The target was the RNA polymerase sigma-24 subunit (ECF subfamily) from Bacillaceae.

Target sequence: MPMEEFDELYFKYSDRIYSYILLMVGDKQIAEDLTQETFVKMFRNREQFQEQSQFSTWLISIARNCTIDYLRKQKPLFLWPFDRLTSITAKDTVEMKVEKNEAVGELYRQISMLKQKYKEVIILRKIQELSIKETADILGWSEGKVKMVTHRAMEKLRLHMKEEVDVHETIR

Starting nanobody, numbered sequentially along the chain: QVQLVESGGGLVRTGGSLRLSCAASGSILGRYIAKWYRQAPGLQREWIATIVTKPLILYASSVEGRFTGSRENEETVYLYLNNLEPEDTAVYYCEVRIKGEPPSYWGQGTQVTVSS

In silico complex, binder last:
């Protein structure tokens, strides 16, 4: 991989990788650190990329491995701080505007409250728009499991979003 | 328009150290990557380091462990040259590539001369 190719890949994917990790860990500094680790590992392992999958899928797999390793070292928290994700707004991503993205911020908050397997599959399938096959390869699941867990995760997300709408509609 | 100026070169004895700097004369709007190269007389330009973010720096194997890159702010990057040897004698160049801007910006170079 020539050095010019690294620049282009970093420019093309760094925001996407940061956003993936941020949704997984809910902490900006940790997401920055893991994004950097991801690109160091991408550089070090660049000759191992086999063009049997898209580069973006391979890079997300590296990011996931970094993120899971980090999460394994953390003690379970009883409550993931809700205000961490509320401080992670559309402004915290380069391509989003805060005042027009209240619905996006609420969506990210609801995703962060899902159990890990539901959160992961939604991020990969719906936010990162990976295929069922690509998602199965990353998670080590069957394609059938990806389909089933995605459906369940979407139902849980819709239920949580409906509860938020109902509360707002009853407030006059 | 960005203009880059390298500085900090000079004559130094073997084993010595220098700090090179690359300063931008305008505001860089957006993300950028800075790189250091060198060119000895009669040789091809050699990549030395890529400074992506404050902690994310990649080095050529020929200089790893001896040279250290640094990025203090949006307008200046550094290259610390330690344990210099005569083979490090070259003109050192910085390049800045800004996301979304096809041509890179280059400085005019700063001479480093290492005497025995």
């Amino acid at each position: 991989m020539p050095m010019e190719e690294f620049d282009e890949l970093y420019f093309k994917y760094s925001d996407r990788i940061y956003s993936y990790i941020l949704l997984m860990v809910g902490d900006k500094q940790i997401a920055e650190d893991l994004t950097q680790e991801t690109f160091v590992k991408m550089f070090r392992n660049r000759e191992q990329f086999q063009e049997q999958s898209q580069f973006s899928t391979w890079l997300i797999s590296i990011a996931r491995n970094c993120t899971i390793d980090y999460l394994r070292k953390q003690k379970p928290l009883f409550l993931w701080p809700f205000d961490r994700l509320t401080s992670i707004t559309a402004k915290d991503t380069v391509e989003m505007k805060v005042e027009k993205n209240e619905a996006v911020g609420e969506l990210y908050r609801q995703i962060s409250m899902l159990k890990q397997k539901y959160k992961e599959v939604i991020i990969l399938r719906k936010i990162q728009e990976l295929s069922i096959k690509e998602t199965a390869d990353i998670l080590g699941w069957s394609e059938g499991k990806v389909k089933m867990v995605t459906h369940r995760a979407m139902e849980k997300l819709r239920l949580h979003m409906k509860e938020e709408v109902d509360v707002h509609e009853t407030i006059r | 328009q960005v203009q880059l100026v390298e500085s900090g070169g000079g004559l130094v004895r073997t084993g010595g150290s220098l700090r090179l700097s690359c300063a931008a004369s305008g505001s860089i709007l957006g993300r950028y990557i800075a790189k250091w190269y060198r060119q000895a007389p009669g040789l091809q330009r050699e990549w030395i380091a890529t400074i992506v973010t404050k902690p994310l720096i990649l080095y050529a194997s020929s200089v790893e462990g001896r040279f250290t890159g640094s990025r203090e702010n949006e307008e200046t990057v550094y290259l610390y040259l330690n344990n210099l040897e005569p083979e490090d004698t070259a003109v050192y160049y910085c390049e800045v590539r800004i996301k979304g801007e096809p041509p890179s910006y280059w400085g005019q170079g700063t001479q480093v001369t290492v005497s025995s």

All structures and effects on binding described here were computational predictions, not measurements.

## Variant 1: P55K/I98V

The first variant combined P55K in CDR2 with I98V in CDR3. The proline had rested against target Q36, while the isoleucine only grazed target F11. The pair was predicted to bind far better and became the baseline. K55 formed a salt bridge with target D33, and binder T53 and L56 engaged target Q36, although V52 lost contact with target F6. Since V98 remained peripheral, the new charge pair was the likelier cause, but neither swap was tested alone.

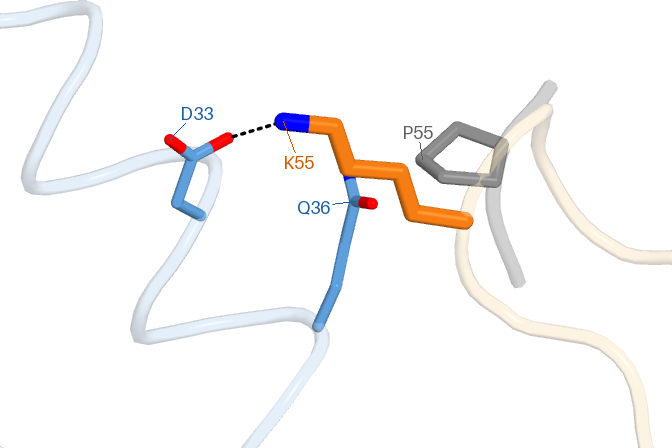
P55K beside target D33 and Q36, with the old side chain in gray, the new one in orange and target residues in blue. Each close-up shows one of several predicted models, with close polar atoms joined by dashes; the discussion ignores those that don't recur across predictions.

## Variant 2: R31E/L58F/R97H

Before these swaps, R31 in CDR1 had a hydrogen bond to target S14 and a salt bridge to D15. L58 in CDR2 lay against target F6 and F43, and R97 in CDR3 bonded to target D7, E8 and the E4 backbone. The modelled interaction got stronger, and all three swaps were kept. H97 hydrogen-bonded to target D7 and E8, both H97 and E31 leaned on target F11, and F58 additionally reached target V40. Added nonpolar contact may have outweighed the lost salt bridges, though the contributions could not be separated.

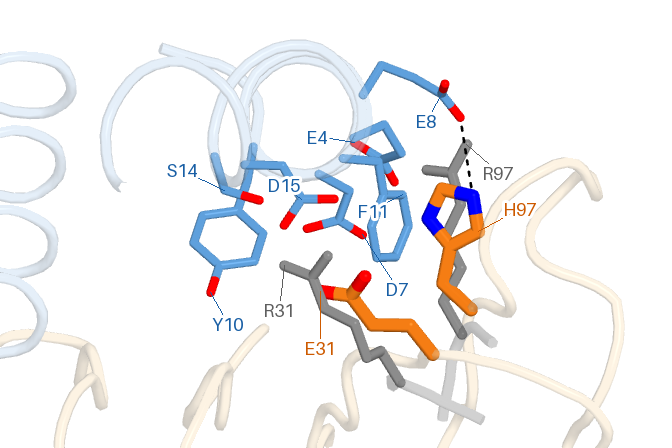
R97H and R31E near target D7, E8, F11, S14 and D15.

## Variant 3: I33R/T53V

In the baseline, I33 of CDR1 sat against target D7 and F11, and T53 of CDR2 just brushed target Y10. I33R/T53V was predicted to destabilize the complex severely and was discarded. The nanobody could no longer be placed reliably. A long, charged arginine plausibly fitted poorly beside the target's F11 ring, even with an aspartate nearby, but the valine may also have contributed.

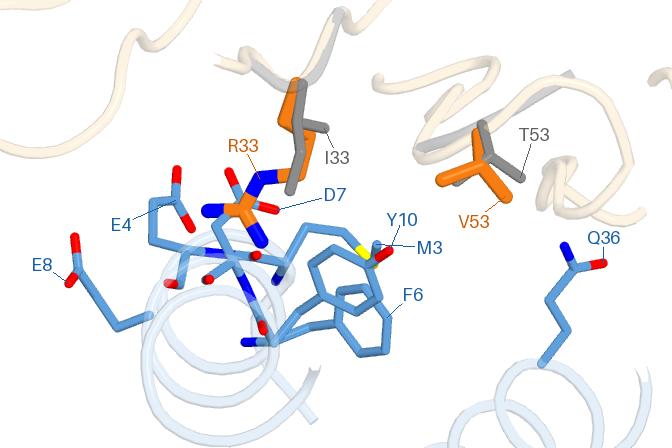
I33R/T53V laid onto the earlier design's pose, near target F6, D7, Y10 and Q36.

## Variant 4: K99W

K99W replaced a CDR3 lysine that lay along target F11. This variant was predicted to bind far worse, so the lysine stayed. No dependable binding geometry emerged. Although tryptophan can stack with phenylalanine, its rigid bulk may have been hard to accommodate where a flexible, charged chain had been.

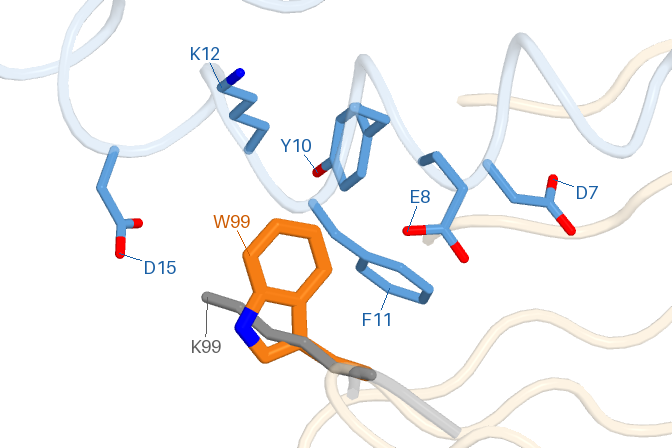
K99W superimposed on the earlier pose, with target F11, K12 and D15.

## Variant 5: E31R/T53I/V98P

This variant altered all three loops. E31 had contacted target F11, whereas T53 and V98 scarcely reached target Y10 and F11, respectively. The modelled interaction became much weaker, and the baseline stood. The binding mode was too uncertain to interpret. Arginine at position 31 had been compatible with earlier complexes, which cast more suspicion on T53I or on V98P, since proline restricts the backbone and removes a hydrogen-bond donor.

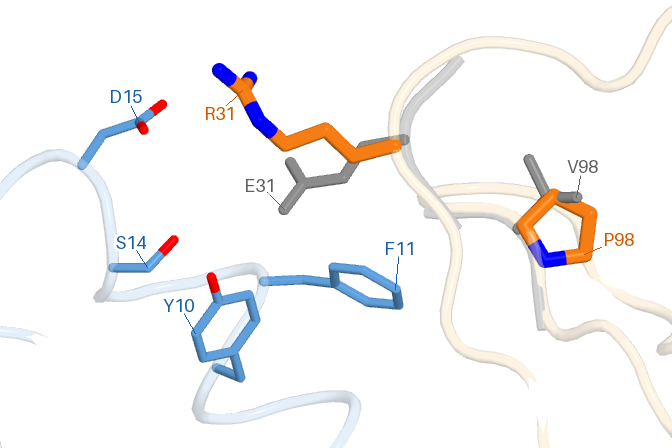
E31R and V98P laid onto the earlier pose, beside target Y10, F11, S14 and D15.

## Variant 6: I33Y

The single swap I33Y put an aromatic ring in place of the isoleucine touching target D7 and F11. A large destabilization was predicted, and the swap was dropped. With no well-defined complex to inspect, the simplest inference was that tyrosine was too bulky for this site.

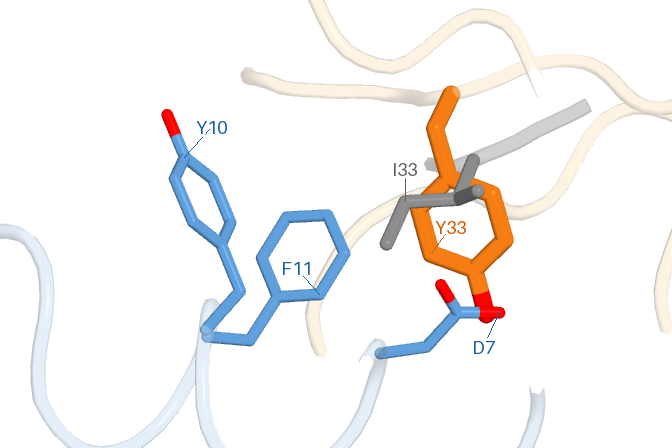
I33Y with target D7, Y10 and F11.

## Variant 7: L56V/V98R

L56 in CDR2 had rested on target Y10 and Q36, while V98 lay at the margin of target F11. With L56V/V98R the nanobody was predicted to bind worse, and neither swap was retained. V56 kept target Q36 and picked up V40 but lost Y10, and R98 remained marginal. The shorter side chain's loss of an aromatic partner was a likely cost, although an effect of the arginine could not be excluded.

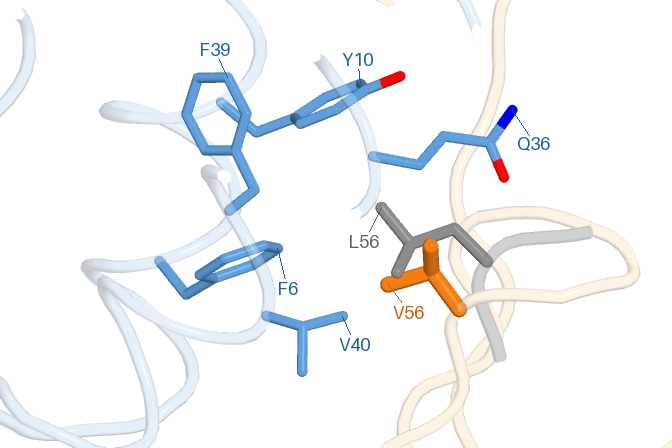
L56V among target F6, Y10, Q36, F39 and V40.

## Variant 8: E31N/H97Y

Both residues replaced in E31N/H97Y had touched target F11, and H97 also hydrogen-bonded to target D7 and E8. Predicted binding fell sharply, leaving the baseline unchanged. The variant had no trustworthy placement on the target. Tyrosine may have been too long to reproduce the histidine's hydrogen bonds, but its effect was confounded with that of N31.

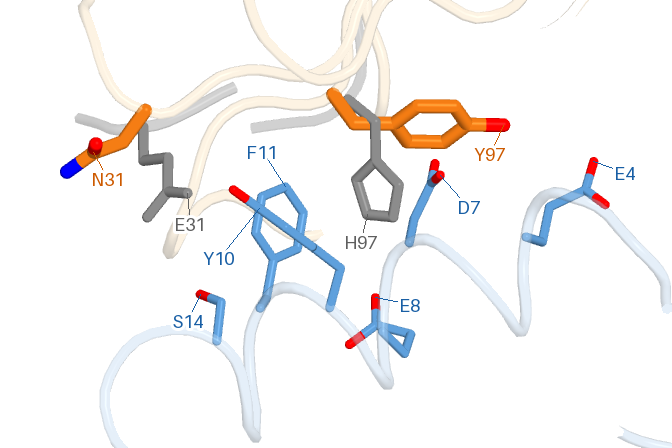
H97Y and E31N overlaid on the earlier pose, near target D7, E8 and F11.

## Variant 9: K99S

K99S shortened the CDR3 side chain lying against target F11. The modelled interaction got weaker, and the swap was set aside. S99 still touched the same ring, so the contacts did not explain the loss. Taken with K99W, the result suggested that lysine's flexible length, or its positive charge near an acidic helix, was useful.

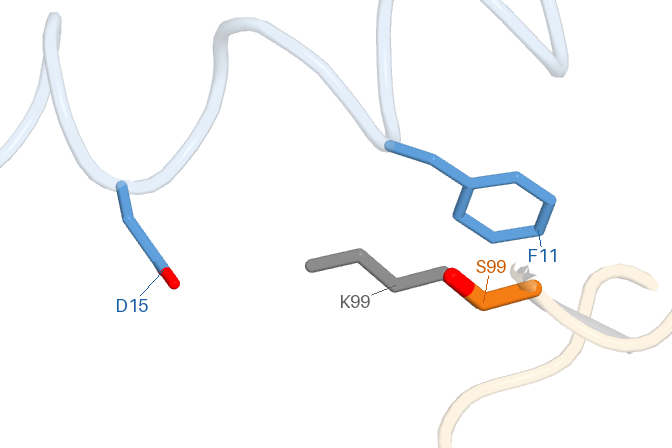
K99S beside target F11 and D15.

## Variant 10: I33M

I33M exchanged the branched residue on target D7 and F11 for a longer, unbranched one. It was predicted to destabilize the complex and was not adopted. Yet M33 kept both partners and added target F6 and Y10, while binder K99 gained a salt bridge to target D15. These gains did not account for the outcome. Isoleucine's compact shape may simply have fitted better, with less flexibility to lose on binding.

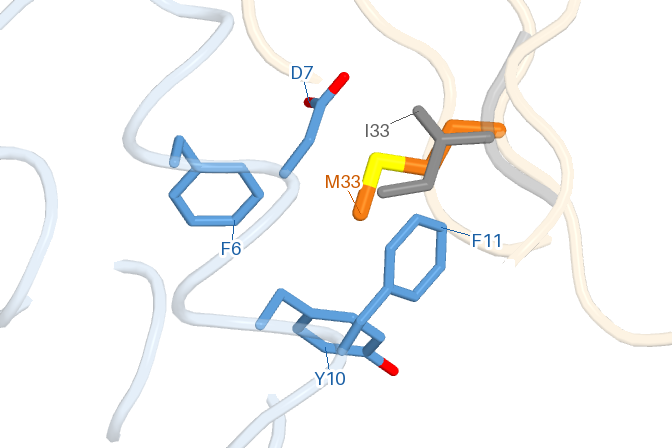
I33M among target F6, D7, Y10 and F11.

## Variant 11: T53K

T53K lengthened a CDR2 residue that made only glancing contact with target Y10. The variant was predicted to bind better and became the baseline. K53 settled against target Q36, as did binder K55. Binder E31 gained a hydrogen bond to target Y10 but also approached the like-charged D15. The lysine formed no salt bridge, so its benefit probably came from reaching across to the target's glutamine.

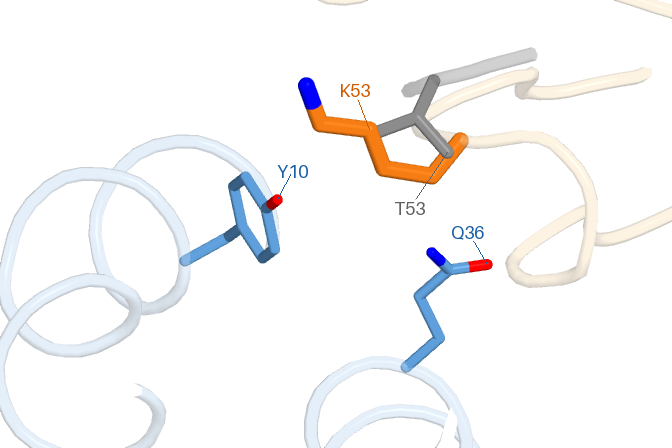
T53K with target Y10 and Q36.

## Variant 12: I33R/L56S/F58V

Three hydrophobic residues were exchanged together. I33 had contacted target D7 and F11; L56 now touched target F6, Y10, Q36, F39 and V40; and F58 met target F6 and F43. The modelled interaction got far weaker, and the variant was rejected. No convincing arrangement of the two proteins remained. Shrinking positions 56 and 58 presumably uncovered the target's hydrophobic surface, and I33R had already appeared in another heavily disfavored combination.

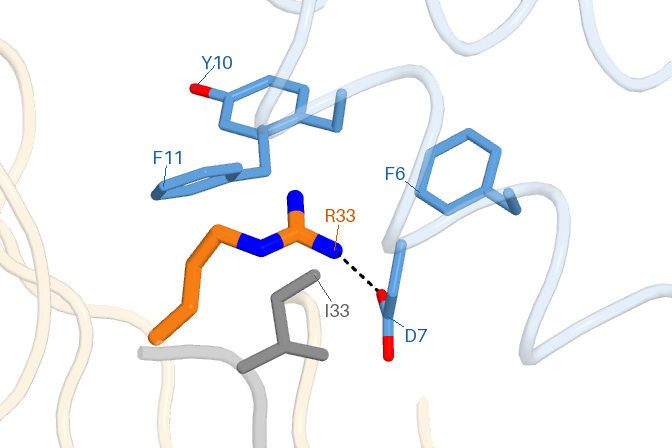
I33R near target F6, D7, Y10 and F11.

## Variant 13: F58N/H97K

F58N/H97K replaced the ring lying on target F6 and F43, along with the histidine that bonded to target D7 and touched F11. The pair was predicted to bind much worse and was not carried forward. K97 made a salt bridge with target D7 and stayed on F11. N58 retained only target F43, while binder T50 shifted from target M3 to F6. A small polar amide on an aromatic patch was a plausible liability, although K97 may have shared responsibility.

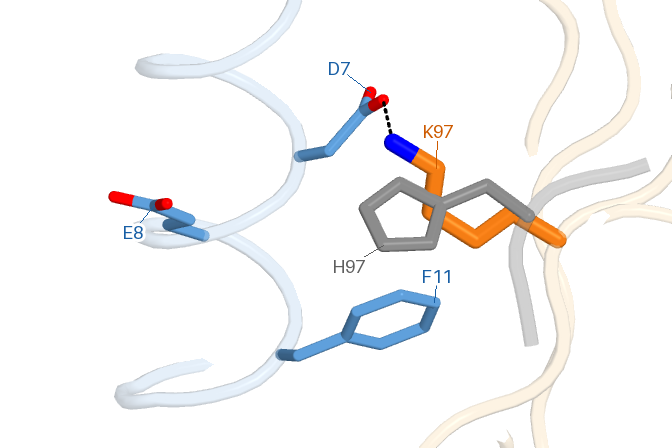
H97K beside target D7, E8 and F11.

## Variant 14: K53T/K55P

K53T/K55P restored two starting residues in CDR2. Both lysines had contacted target Q36, and K55 also paired with target D33. The reversion was predicted to destabilize the complex greatly, so both lysines were kept. P55 preserved the contact and backbone hydrogen bond with target Q36, but the salt bridge vanished, T53 again only skimmed target Y10, and binder L56 lost target F6. Because position 53 alone had made a smaller difference in variant 11, the result supported a role for K55.

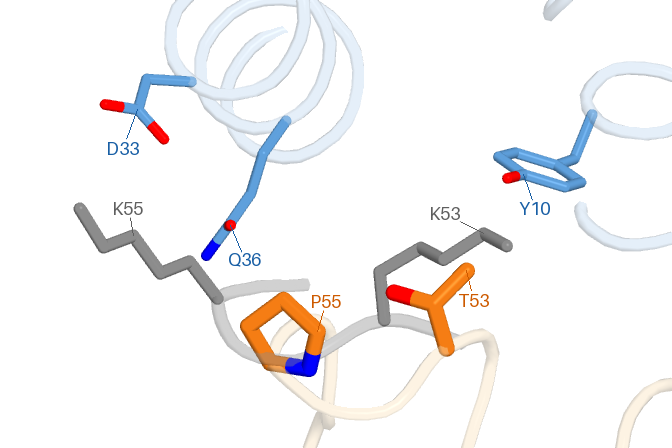
K55P and K53T with target Y10, D33 and Q36.

## Variant 15: I28D/F58L

I28 in CDR1 had no persistent target contact, whereas F58 lay on target F6 and F43. I28D/F58L was predicted to stabilize the complex, and both swaps entered the baseline. D28 stayed out of contact, and L58 touched target F6, V40 and F43. Binder L56 gained a backbone hydrogen bond to target Q36, while E31 lost both its bond to target Y10 and its proximity to D15. A better-seated CDR2 or reduced charge repulsion may have helped. Since L58F had also belonged to a favorable combination, neither leucine nor phenylalanine was shown to be superior.

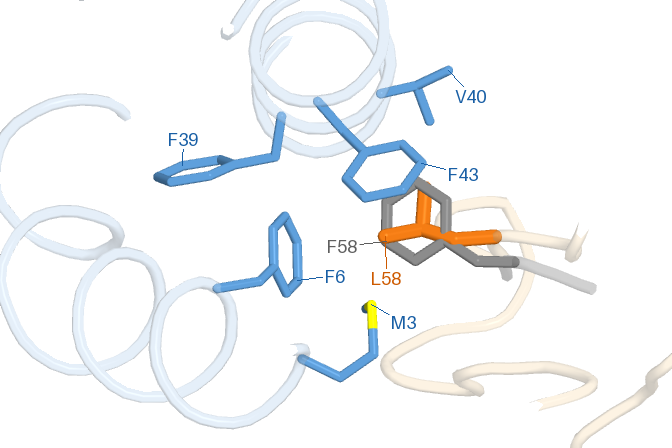
F58L among target M3, F6, F39, V40 and F43.

## Variant 16: Y32Q/V52P/L56Q

Y32 in CDR1 hardly reached target F11, V52 in CDR2 rested on target Y10, and L56 nestled among target F6, Y10, Q36, F39 and V40. Predicted binding was far worse after Y32Q/V52P/L56Q, and the baseline was retained. The variant's position on the target could not be established. A polar glutamine in the leucine's largely hydrophobic site, or a proline distorting CDR2, could each have been responsible.

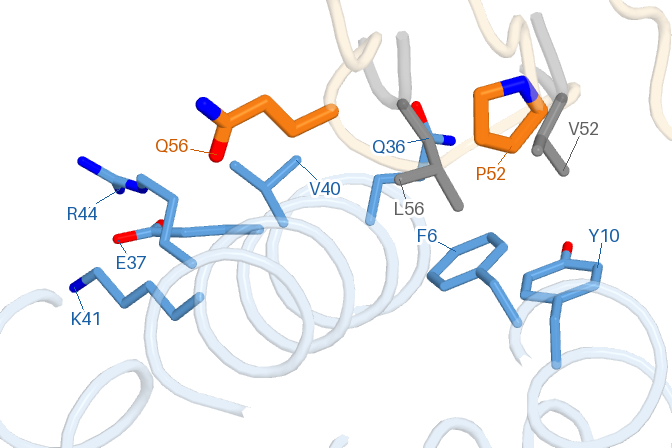
L56Q and V52P laid onto the earlier pose, near target F6, Y10, Q36 and V40.

## Variant 17: E31M/K53S

E31M/K53S changed the residues lying against target F11 and Q36, respectively. The modelled interaction weakened, and neither swap was kept. M31 touched both target Y10 and F11, and S53 hydrogen-bonded to target Q36, but binder L56 lost its backbone bond to that glutamine. A cost from shortening position 53 would agree with variant 11, although the methionine's effect was not isolated.

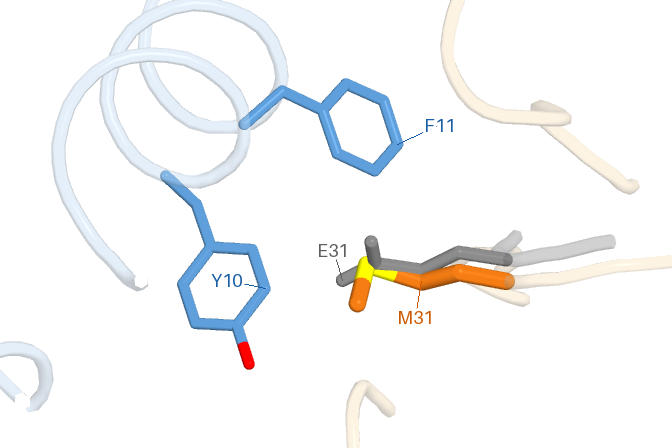
E31M beside target Y10 and F11.

## The final design and what the predictions favored

The best design was variant 15, which carried I28D/R31E/T53K/P55K/R97H/I98V relative to the starting nanobody. It was predicted to bind far better than the start, and its interface was modelled with confidence.

Final sequence: QVQLVESGGGLVRTGGSLRLSCAASGSDLGEYIAKWYRQAPGLQREWIATIVKKKLILYASSVEGRFTGSRENEETVYLYLNNLEPEDTAVYYCEVHVKGEPPSYWGQGTQVTVSS

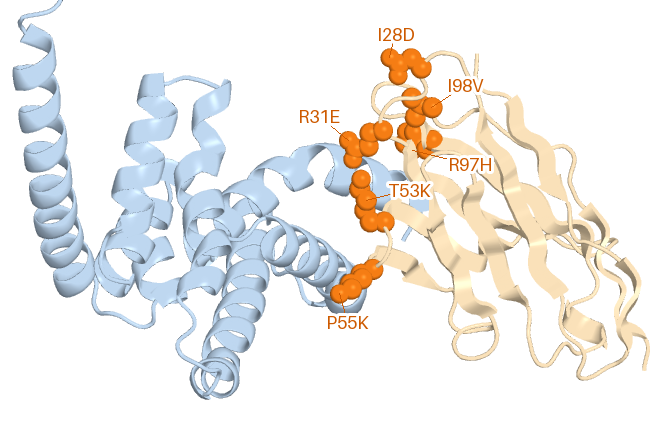
The whole final complex, with the target in pale blue, the binder in pale orange and side chains that differ from the start as orange spheres.

The predictions favored a binder that covered the target's hydrophobic helical surface and met the neighboring acidic residues with basic or hydrogen-bonding groups. Binder V52, L56 and L58, with framework W47, supplied nonpolar side chains for target M3, F6, Y10, F39, V40 and F43. Beside them, lysines were preferred at binder positions 53 and 55, both reaching target Q36 and the latter pairing with target D33.

Around target D7, E8 and F11, the favored arrangement was a compact isoleucine at binder position 33, a hydrogen-bonding histidine at 97 and a flexible lysine at 99. Binder E31 also rested on target F11, and K35, which was never varied, formed a salt bridge with target D7. The evidence was most direct for I33, K53 and K99, whose positions were tested by single swaps.

The predictions disfavored longer or bulkier residues at binder position 33, and tryptophan or serine at 99. They also disfavored combinations that placed smaller or polar residues at 56 or 58, tyrosine or lysine at 97, or proline at 52, 55 or 98. Extra contacts alone did not ensure stronger predicted binding, which appeared to depend on each side chain's shape and polarity suiting its site.